The surface this nanobody covers is a helical face of an Hpt domain-containing protein from Chachezhania. Two stretches of the target chain form it, mixing charged and polar side chains with nonpolar ones. All structures and binding outcomes described here come from computation, and none has been measured.

Target sequence: MIDWSRVDELRNEVCASDFTEVVDLFLEEVSDAIEILPRAAAQGELEQAMHFLKGSSASLGFRSFSVKCRNGEKMAAEGRASDIDLAELAIEFQRSKAAFLNGLGK

Starting nanobody: QVQLVQSGGGLVQAGGSLRLSCAASVRLDSGYAMGWYRQAPGKQRELVADITSSGSTYYADSGKGRFTISRDNAKNTVYLQMNRLKPEDTAVYYCHALGLESLSSEAWGQGTQVTVSS

Predicted complex (target, then binder):
């Protein structure tokens, strides 16, 4: 679910106090992008939204969520954007966020 | 289960105003993205406006400058204030919610007819 080697890389790239701030800002950014997925669907922009979520979540080590976003990106590129289950994506993100925060001791 | 109960709507003359309401069965401040959609006869359902859990808003061009979405978390209610209504605004309006925390759920309201006469 979480790529802890990637999390450790991120922690080493910034100082300890900056790490917490970077994580909080990143989680807010991804959460905001998930909140507007219904808008992206209505505007025919789910491929771009999935692409963003795939890259952003992989950067924080959200491996399983990033894989679901990659699958959604592929579905949208193949003209099957209406088959993307937005509620299941939101569930997977919440599971990943909970596992991530628990692993950080939060 | 999130349940959305809509009220407001009806028949109004062109140039008039209506306020649509959407009451949720859960607390909206627990991380729900909310939106208003509409579907005119023979057309696809289209986004009218949405509002994030933090209060950031978006408006489709068809209602920009005339429509205002707002949320009242104390009442678990989202509103769509529609001003300067046109016959082209005639549609069934739907409230939508996407849950972002706890248990994610997606819900639609029952629909509210808005008819704007010339």
């Amino acid at each position: 679910m979480i790529d802890w080697s990637r999390v450790d890389e991120l922690r080493n790239e910034v100082c300890a106090s900056d790490f917490t701030e970077v994580v909080d800002l990143f989680l807010e950014e991804v959460s905001d992008a998930i909140e507007i997925l219904p808008r992206a669907a209505a505007q025919g922009e789910l491929e771009q939204a999935m692409h963003f979520l795939k890259g952003s979540s992989a950067s924080l080590g959200f491996r399983s969520f990033s894989v679901k976003c990659r699958n959604g990106e592929k579905m949208a590129a193949e003209g099957r954007a209406s088959d993307i289950d937005l509620a299941e994506l939101a569930i997977e993100f919440q599971r990943s966020k909970a596992a991530f925060l628990n692993g950080l001791g939060k | 289960q999130v349940q959305l109960v809509q009220s407001g709507g009806g028949l109004v003359q062109a140039g008039g105003s209506l306020r649509l309401s959407c009451a949720a069965s859960v607390r909206l401040d627990s991380g729900y993205a909310m939106g208003w959609y509409r579907q005119a006869p023979g057309k696809q359902r289209e986004l009218v406006a949405d509002i994030t859990s933090s209060g950031s808003t978006y408006y489709a061009d068809s209602g920009k400058g005339r429509f205002t979405i707002s949320r009242d978390n104390a009442k678990n209610t989202v509103y769509l204030q529609m001003n300067r209504l046109k016959p082209e605004d005639t549609a069934v309006y739907y409230c939508h919610a996407l849950g972002l925390e706890s248990l994610s759920s997606e819900a639609w309201g029952q629909g509210t007819q808005v008819t704007v006469s010339s």

Residues are numbered sequentially along each chain, not by an antibody scheme. Each step edits the best nanobody so far, called the parent sequence, and is ranked against it.

In the starting model, binder D50 forms a salt bridge with target R39, which binder L47 and Y58 also lie against. Binder A33, S53 and L100 gather around target E35. From CDR3, H96 and L98 meet target P38, while L100 and E101 reach target Q94.

How does the starting nanobody fare with S53→Y/L98→F?

Prediction: It ranks worse, and neither edit is kept. In the parent sequence, S53 of CDR2 hydrogen-bonds to target E35 through both backbone and side chain, and L98 of CDR3 rests on target P38. The variant cannot be placed reliably on the target, and the loss cannot be assigned to either edit alone.

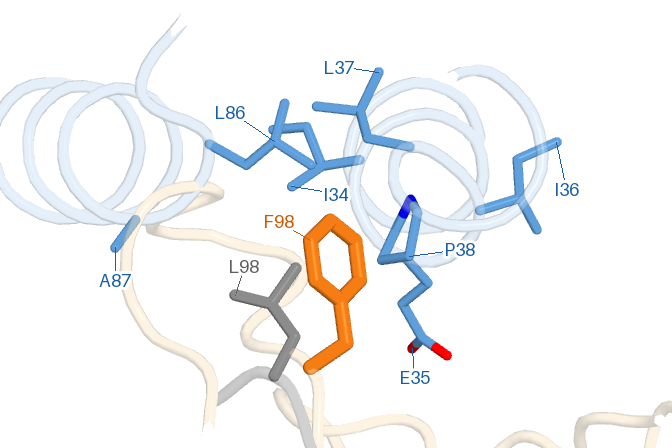
L98→F is overlaid on the parent's pose, with the old side chain gray, the new one orange and target residues, including I34, P38 and L86, blue. In every panel, a dashed line is a polar contact in that particular model; the description keeps to bonds found in a majority of the models.

What does L100→R do in CDR3?

Prediction: This edit ranks better and enters the parent sequence. Leucine lay against target I34 and E35. Arginine forms salt bridges with target E28, D32 and E35, lies along S31 and E35, and keeps the backbone hydrogen bond to Q94. A long, positive side chain probably suits this acidic cluster. The pose also shifts: binder L47 moves from target R39 to P38, binder S56 gains a backbone hydrogen bond to R39, and binder D50 settles against that same arginine. Binder Y58 loses its hydrogen bond to target Q43, and binder H96 leaves P38.

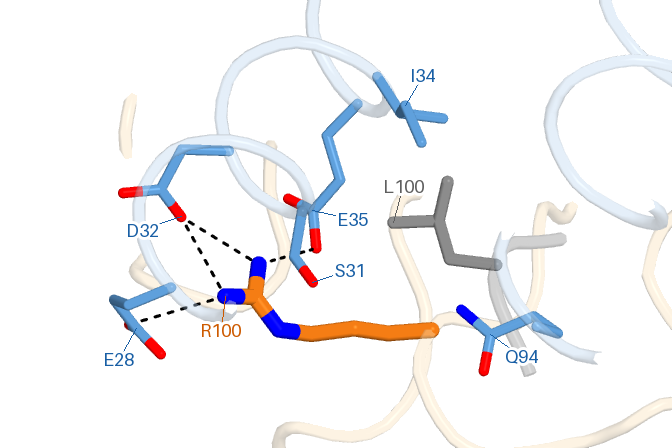
L100→R is shown with target E28, S31, D32, I34, E35 and Q94.

What follows from L98→I, in the same loop?

Prediction: The variant ranks far worse, so leucine stays. L98 now only grazes target I34 and A90, yet its isomer leaves the nanobody without a dependable pose. Such light contacts do not explain so large a drop, though branching next to the backbone may disturb the loop.

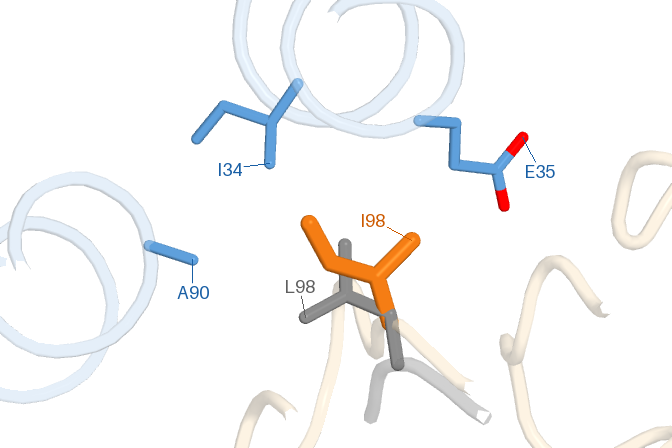
L98→I appears beside target I34, E35 and A90.

How does T52→Y in CDR2 compare with the parent sequence?

Prediction: It ranks far worse and is dropped. Threonine sits just within reach of target E35, I36 and R39, and with tyrosine the placement becomes uncertain. A large, rigid ring may not fit between the binder's neighbouring contacts from D50 and S53.

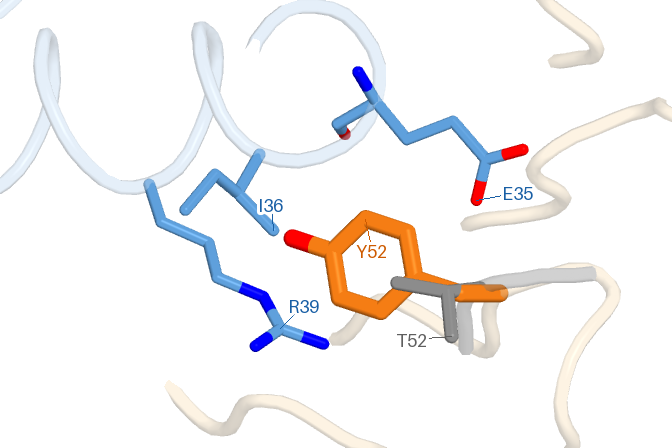
T52→Y is overlaid on the parent's pose near target E35, I36 and R39.

What happens with R100→P?

Prediction: Proline ranks far worse, and arginine remains. No reliable pose emerges. Proline has no charge to pair with target E28, D32 and E35. Its ring also restricts the backbone and removes the amide hydrogen, which could compromise the bond to target Q94.

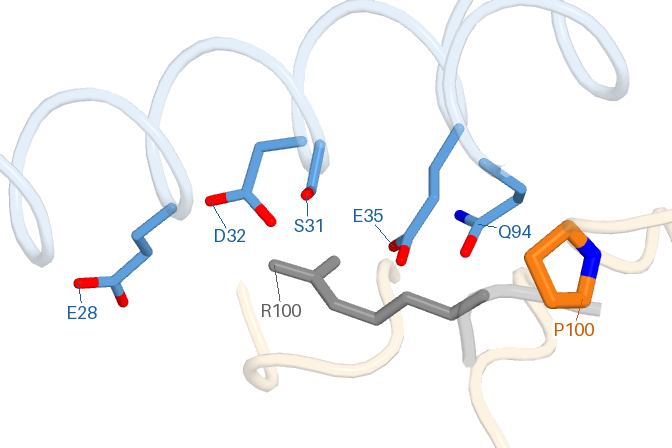
R100→P is drawn with target E28, S31, D32, E35 and Q94.

Where does Y58→I/R100→F rank?

Prediction: The pair ranks far worse and is discarded. Binder Y58 lay against target R39 and Q43, while R100 engaged the acidic cluster. The variant's contacts cannot be read with confidence. Losing the positive charge is a plausible cause, but this step does not separate it from losing the CDR2 ring.

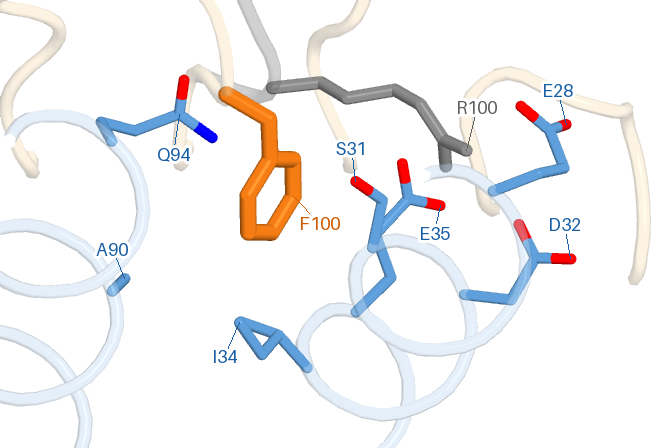
R100→F is overlaid on the parent's pose among target residues including E28, D32, E35 and Q94.

What is the effect of D50→E/T52→N in CDR2?

Prediction: This design ranks far worse, leaving the parent sequence as it was. Binder D50 made a close salt bridge with target R39, and T52 brushed target E35, I36 and R39. The variant has no trustworthy placement. Glutamate keeps the charge but carries it farther out, which might spoil the bridge, although the asparagine could equally be responsible.

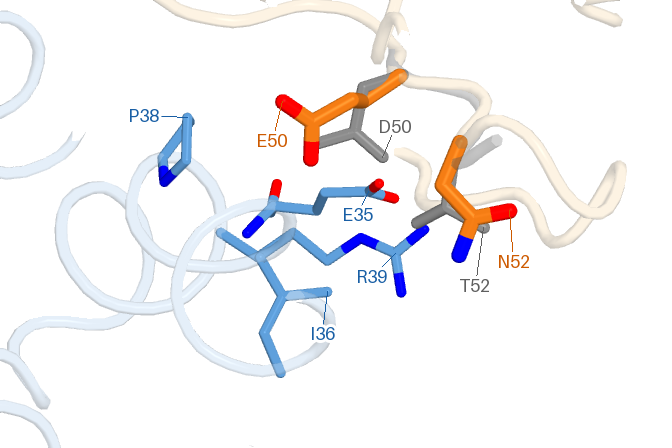
D50→E/T52→N is overlaid on the parent's pose beside target E35, I36, P38 and R39.

How does the nanobody respond to Y58→P?

Prediction: It ranks far worse, and the edit is set aside. Tyrosine offered a broad surface to target R39 and Q43, whereas the proline variant finds no settled pose. Proline may both remove that surface and distort the strand at the end of CDR2.

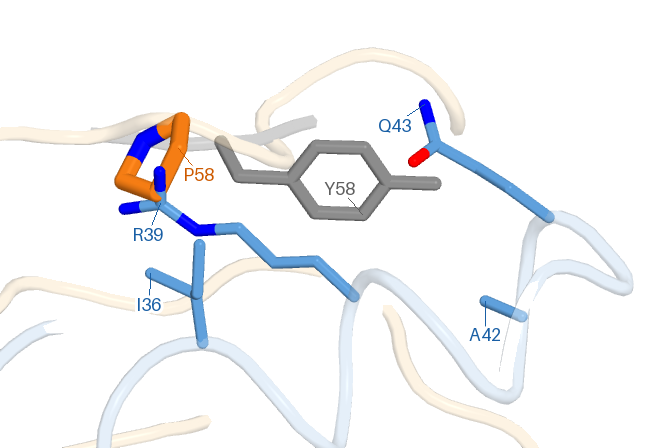
Y58→P is overlaid on the parent's pose with target I36, R39, A42 and Q43.

What does R100→Y bring?

Prediction: Tyrosine ranks far worse, so R100 is retained. The variant's position on the target is unresolved. Tyrosine is large and can donate a hydrogen bond, but it cannot replace the salt bridges to target E28, D32 and E35. This suggests that size and polarity are no substitute for charge here.

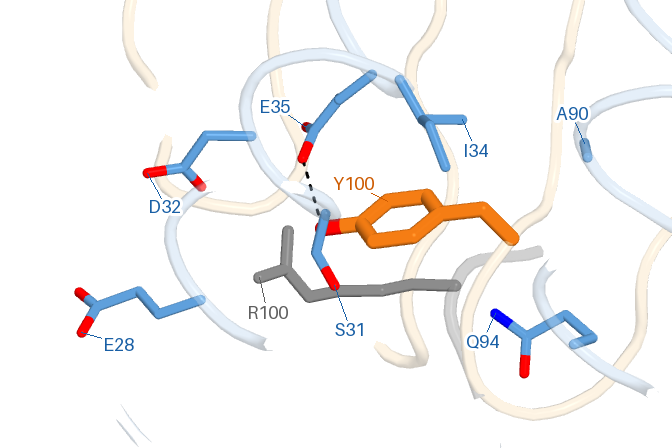
R100→Y is shown among target residues including E28, D32, E35 and Q94.

How does S53→G in CDR2 turn out?

Prediction: The edit ranks far worse and is not carried forward. Serine held target E35 with both its hydroxyl and its backbone, and glycine gives no dependable pose. Removing the hydroxyl eliminates one bond, and the added flexibility may weaken the other.

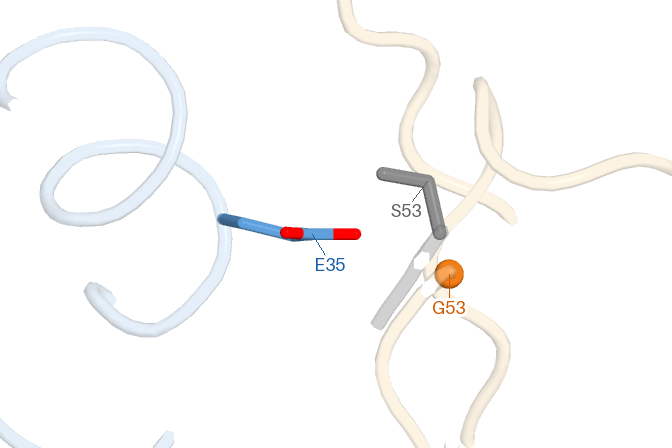
S53→G appears next to target E35.

What about S53→K at the same position?

Prediction: Lysine ranks worse, and serine stays. In place of the hydrogen bonds, K53 makes only glancing contact with target E35, and binder R100 stops packing against that glutamate. An opposite charge is apparently less useful here than a short side chain with a well-placed hydroxyl.

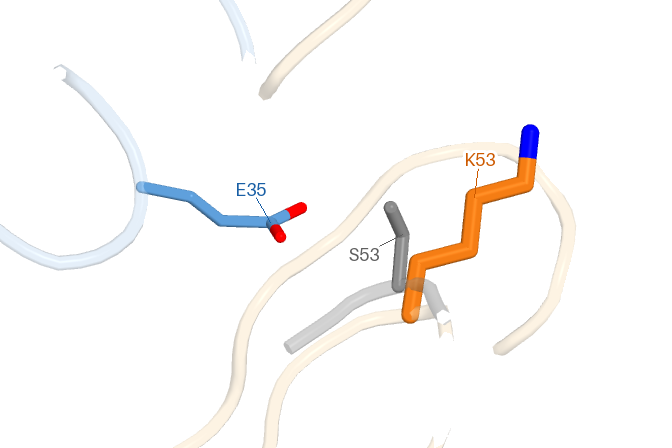
S53→K is drawn with target E35.

What comes of L98→W in CDR3?

Prediction: Tryptophan ranks better and joins the parent sequence. Where leucine only skimmed target I34 and A90, W98 fits against target E35, P38, L86, A87 and A90 and hydrogen-bonds to the backbone of I34. The indole seems to fill a largely nonpolar space between the two helices while satisfying its own polar group. Binder H96 also regains target P38, and binder L47 moves from P38 to target A42.

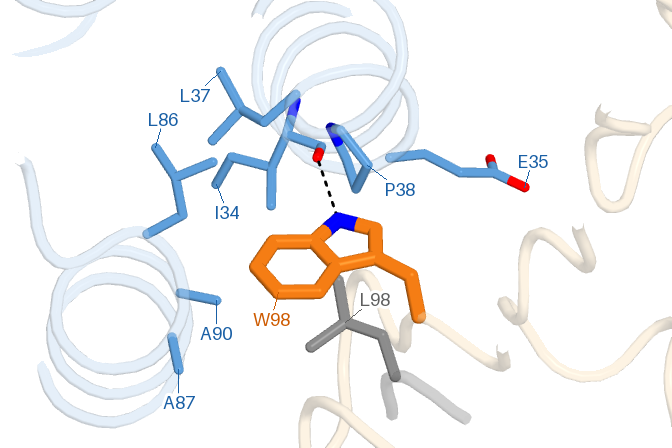
L98→W is shown with target I34, E35, L37, P38, L86, A87 and A90.

How does S105→G, farther along CDR3, compare?

Prediction: It ranks about the same, and the parent sequence keeps serine. S105 makes only faint contact with target A87 and A90, and glycine makes no consistent contact. This side chain probably contributes little to the interface.

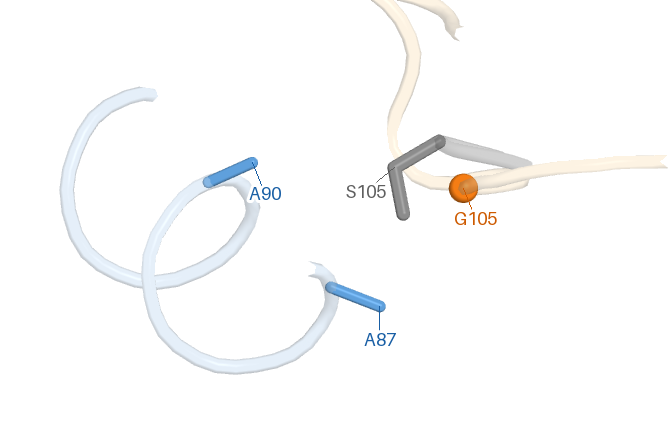
S105→G appears beside target A87 and A90.

What does A33→K do in CDR1?

Prediction: The variant ranks worse, so alanine remains. Alanine rests on target E35. Lysine touches both E35 and P38, and binder W98 gains a hydrogen bond to the backbone of E35. These added contacts do not account for the decline. One possibility is the cost of partly burying a charge that forms no salt bridge.

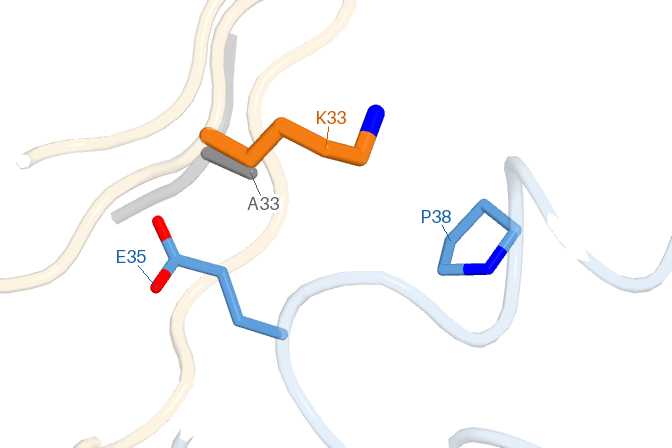
A33→K is drawn with target E35 and P38.

What is the result of Y58→I/R100→L?

Prediction: Together they rank far worse, and neither is kept. The edits remove the ring lying on target R39 and Q43 and the charge facing target E28, D32 and E35. No reliable pose remains. Leucine has already ranked below arginine at position 100, so it likely contributes, but the share due to I58 is unknown.

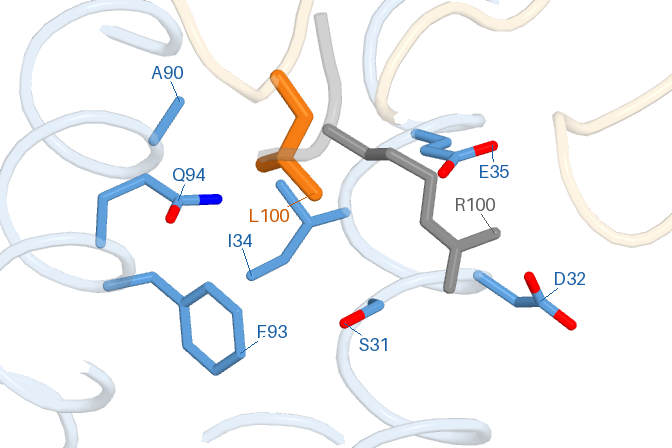
R100→L is shown among target residues including D32, I34, E35 and Q94.

Where does T52→E/L103→P rank?

Prediction: This pair ranks better, and both edits pass into the parent sequence. In CDR2, threonine lay against target E35. Glutamate instead contacts target I36 and forms a salt bridge with R39, although it sits near the like charge of E35. In CDR3, leucine only brushed target I91 and Q94, whereas proline nestles against target A90 and I91 and may steady the loop. Either edit, or both, could supply the gain.

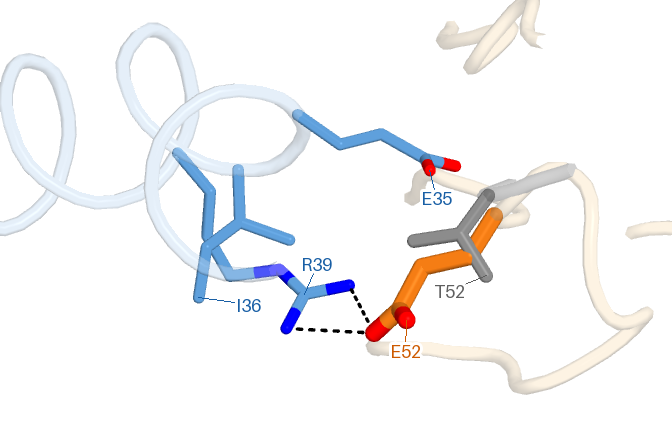
T52→E appears with target E35, I36 and R39.

How does Y58→F in CDR2 fare?

Prediction: Phenylalanine ranks better and is kept. In the parent sequence, Y58 lies on target R39 and Q43 and once again hydrogen-bonds to Q43. F58 preserves the packing without that bond, which suggests that the ring is the useful part. The contacts do not show why losing the hydroxyl helps.

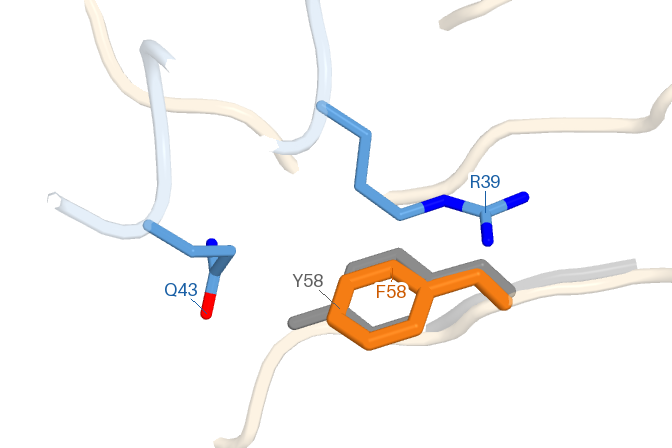
Y58→F is drawn beside target R39 and Q43.

The best design overall carries T52→E/Y58→F/L98→W/L100→R/L103→P. It ranks far better than the starting nanobody, and its interface is predicted with confidence.

Final nanobody: QVQLVQSGGGLVQAGGSLRLSCAASVRLDSGYAMGWYRQAPGKQRELVADIESSGSTFYADSGKGRFTISRDNAKNTVYLQMNRLKPEDTAVYYCHAWGRESPSSEAWGQGTQVTVSS

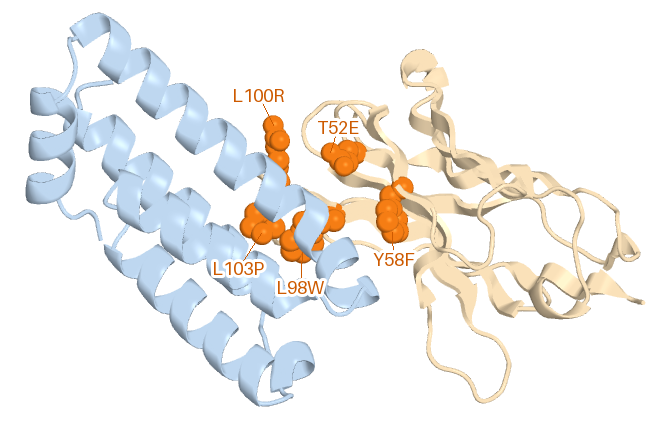
The whole final complex shows the target in pale blue and the binder in pale orange, with side chains that differ from the start as orange spheres.

Against this target, the predictions favor a binder that meets two oppositely charged patches and fills the nonpolar space beside them. For the acidic patch around target D32 and E35, they favor arginine at binder position 100, supported by a hydrogen-bonding serine at 53 and a small alanine at 33. Around target R39, they favor aspartate at binder position 50 and an aromatic ring at 58, with phenylalanine ahead of tyrosine. Between target P38 and A90, they favor tryptophan at binder position 98. Glutamate at 52 and proline at 103 extend the binder's contacts, but are supported only as a pair.

In the binder, the predictions argue against uncharged replacements for R100, glycine or lysine at 53, lysine at 33, tyrosine at 52, isoleucine at 98 and proline at 58. A positive charge near target E35 is not enough by itself: among these edits, it is favored only where the modelled side chain forms salt bridges.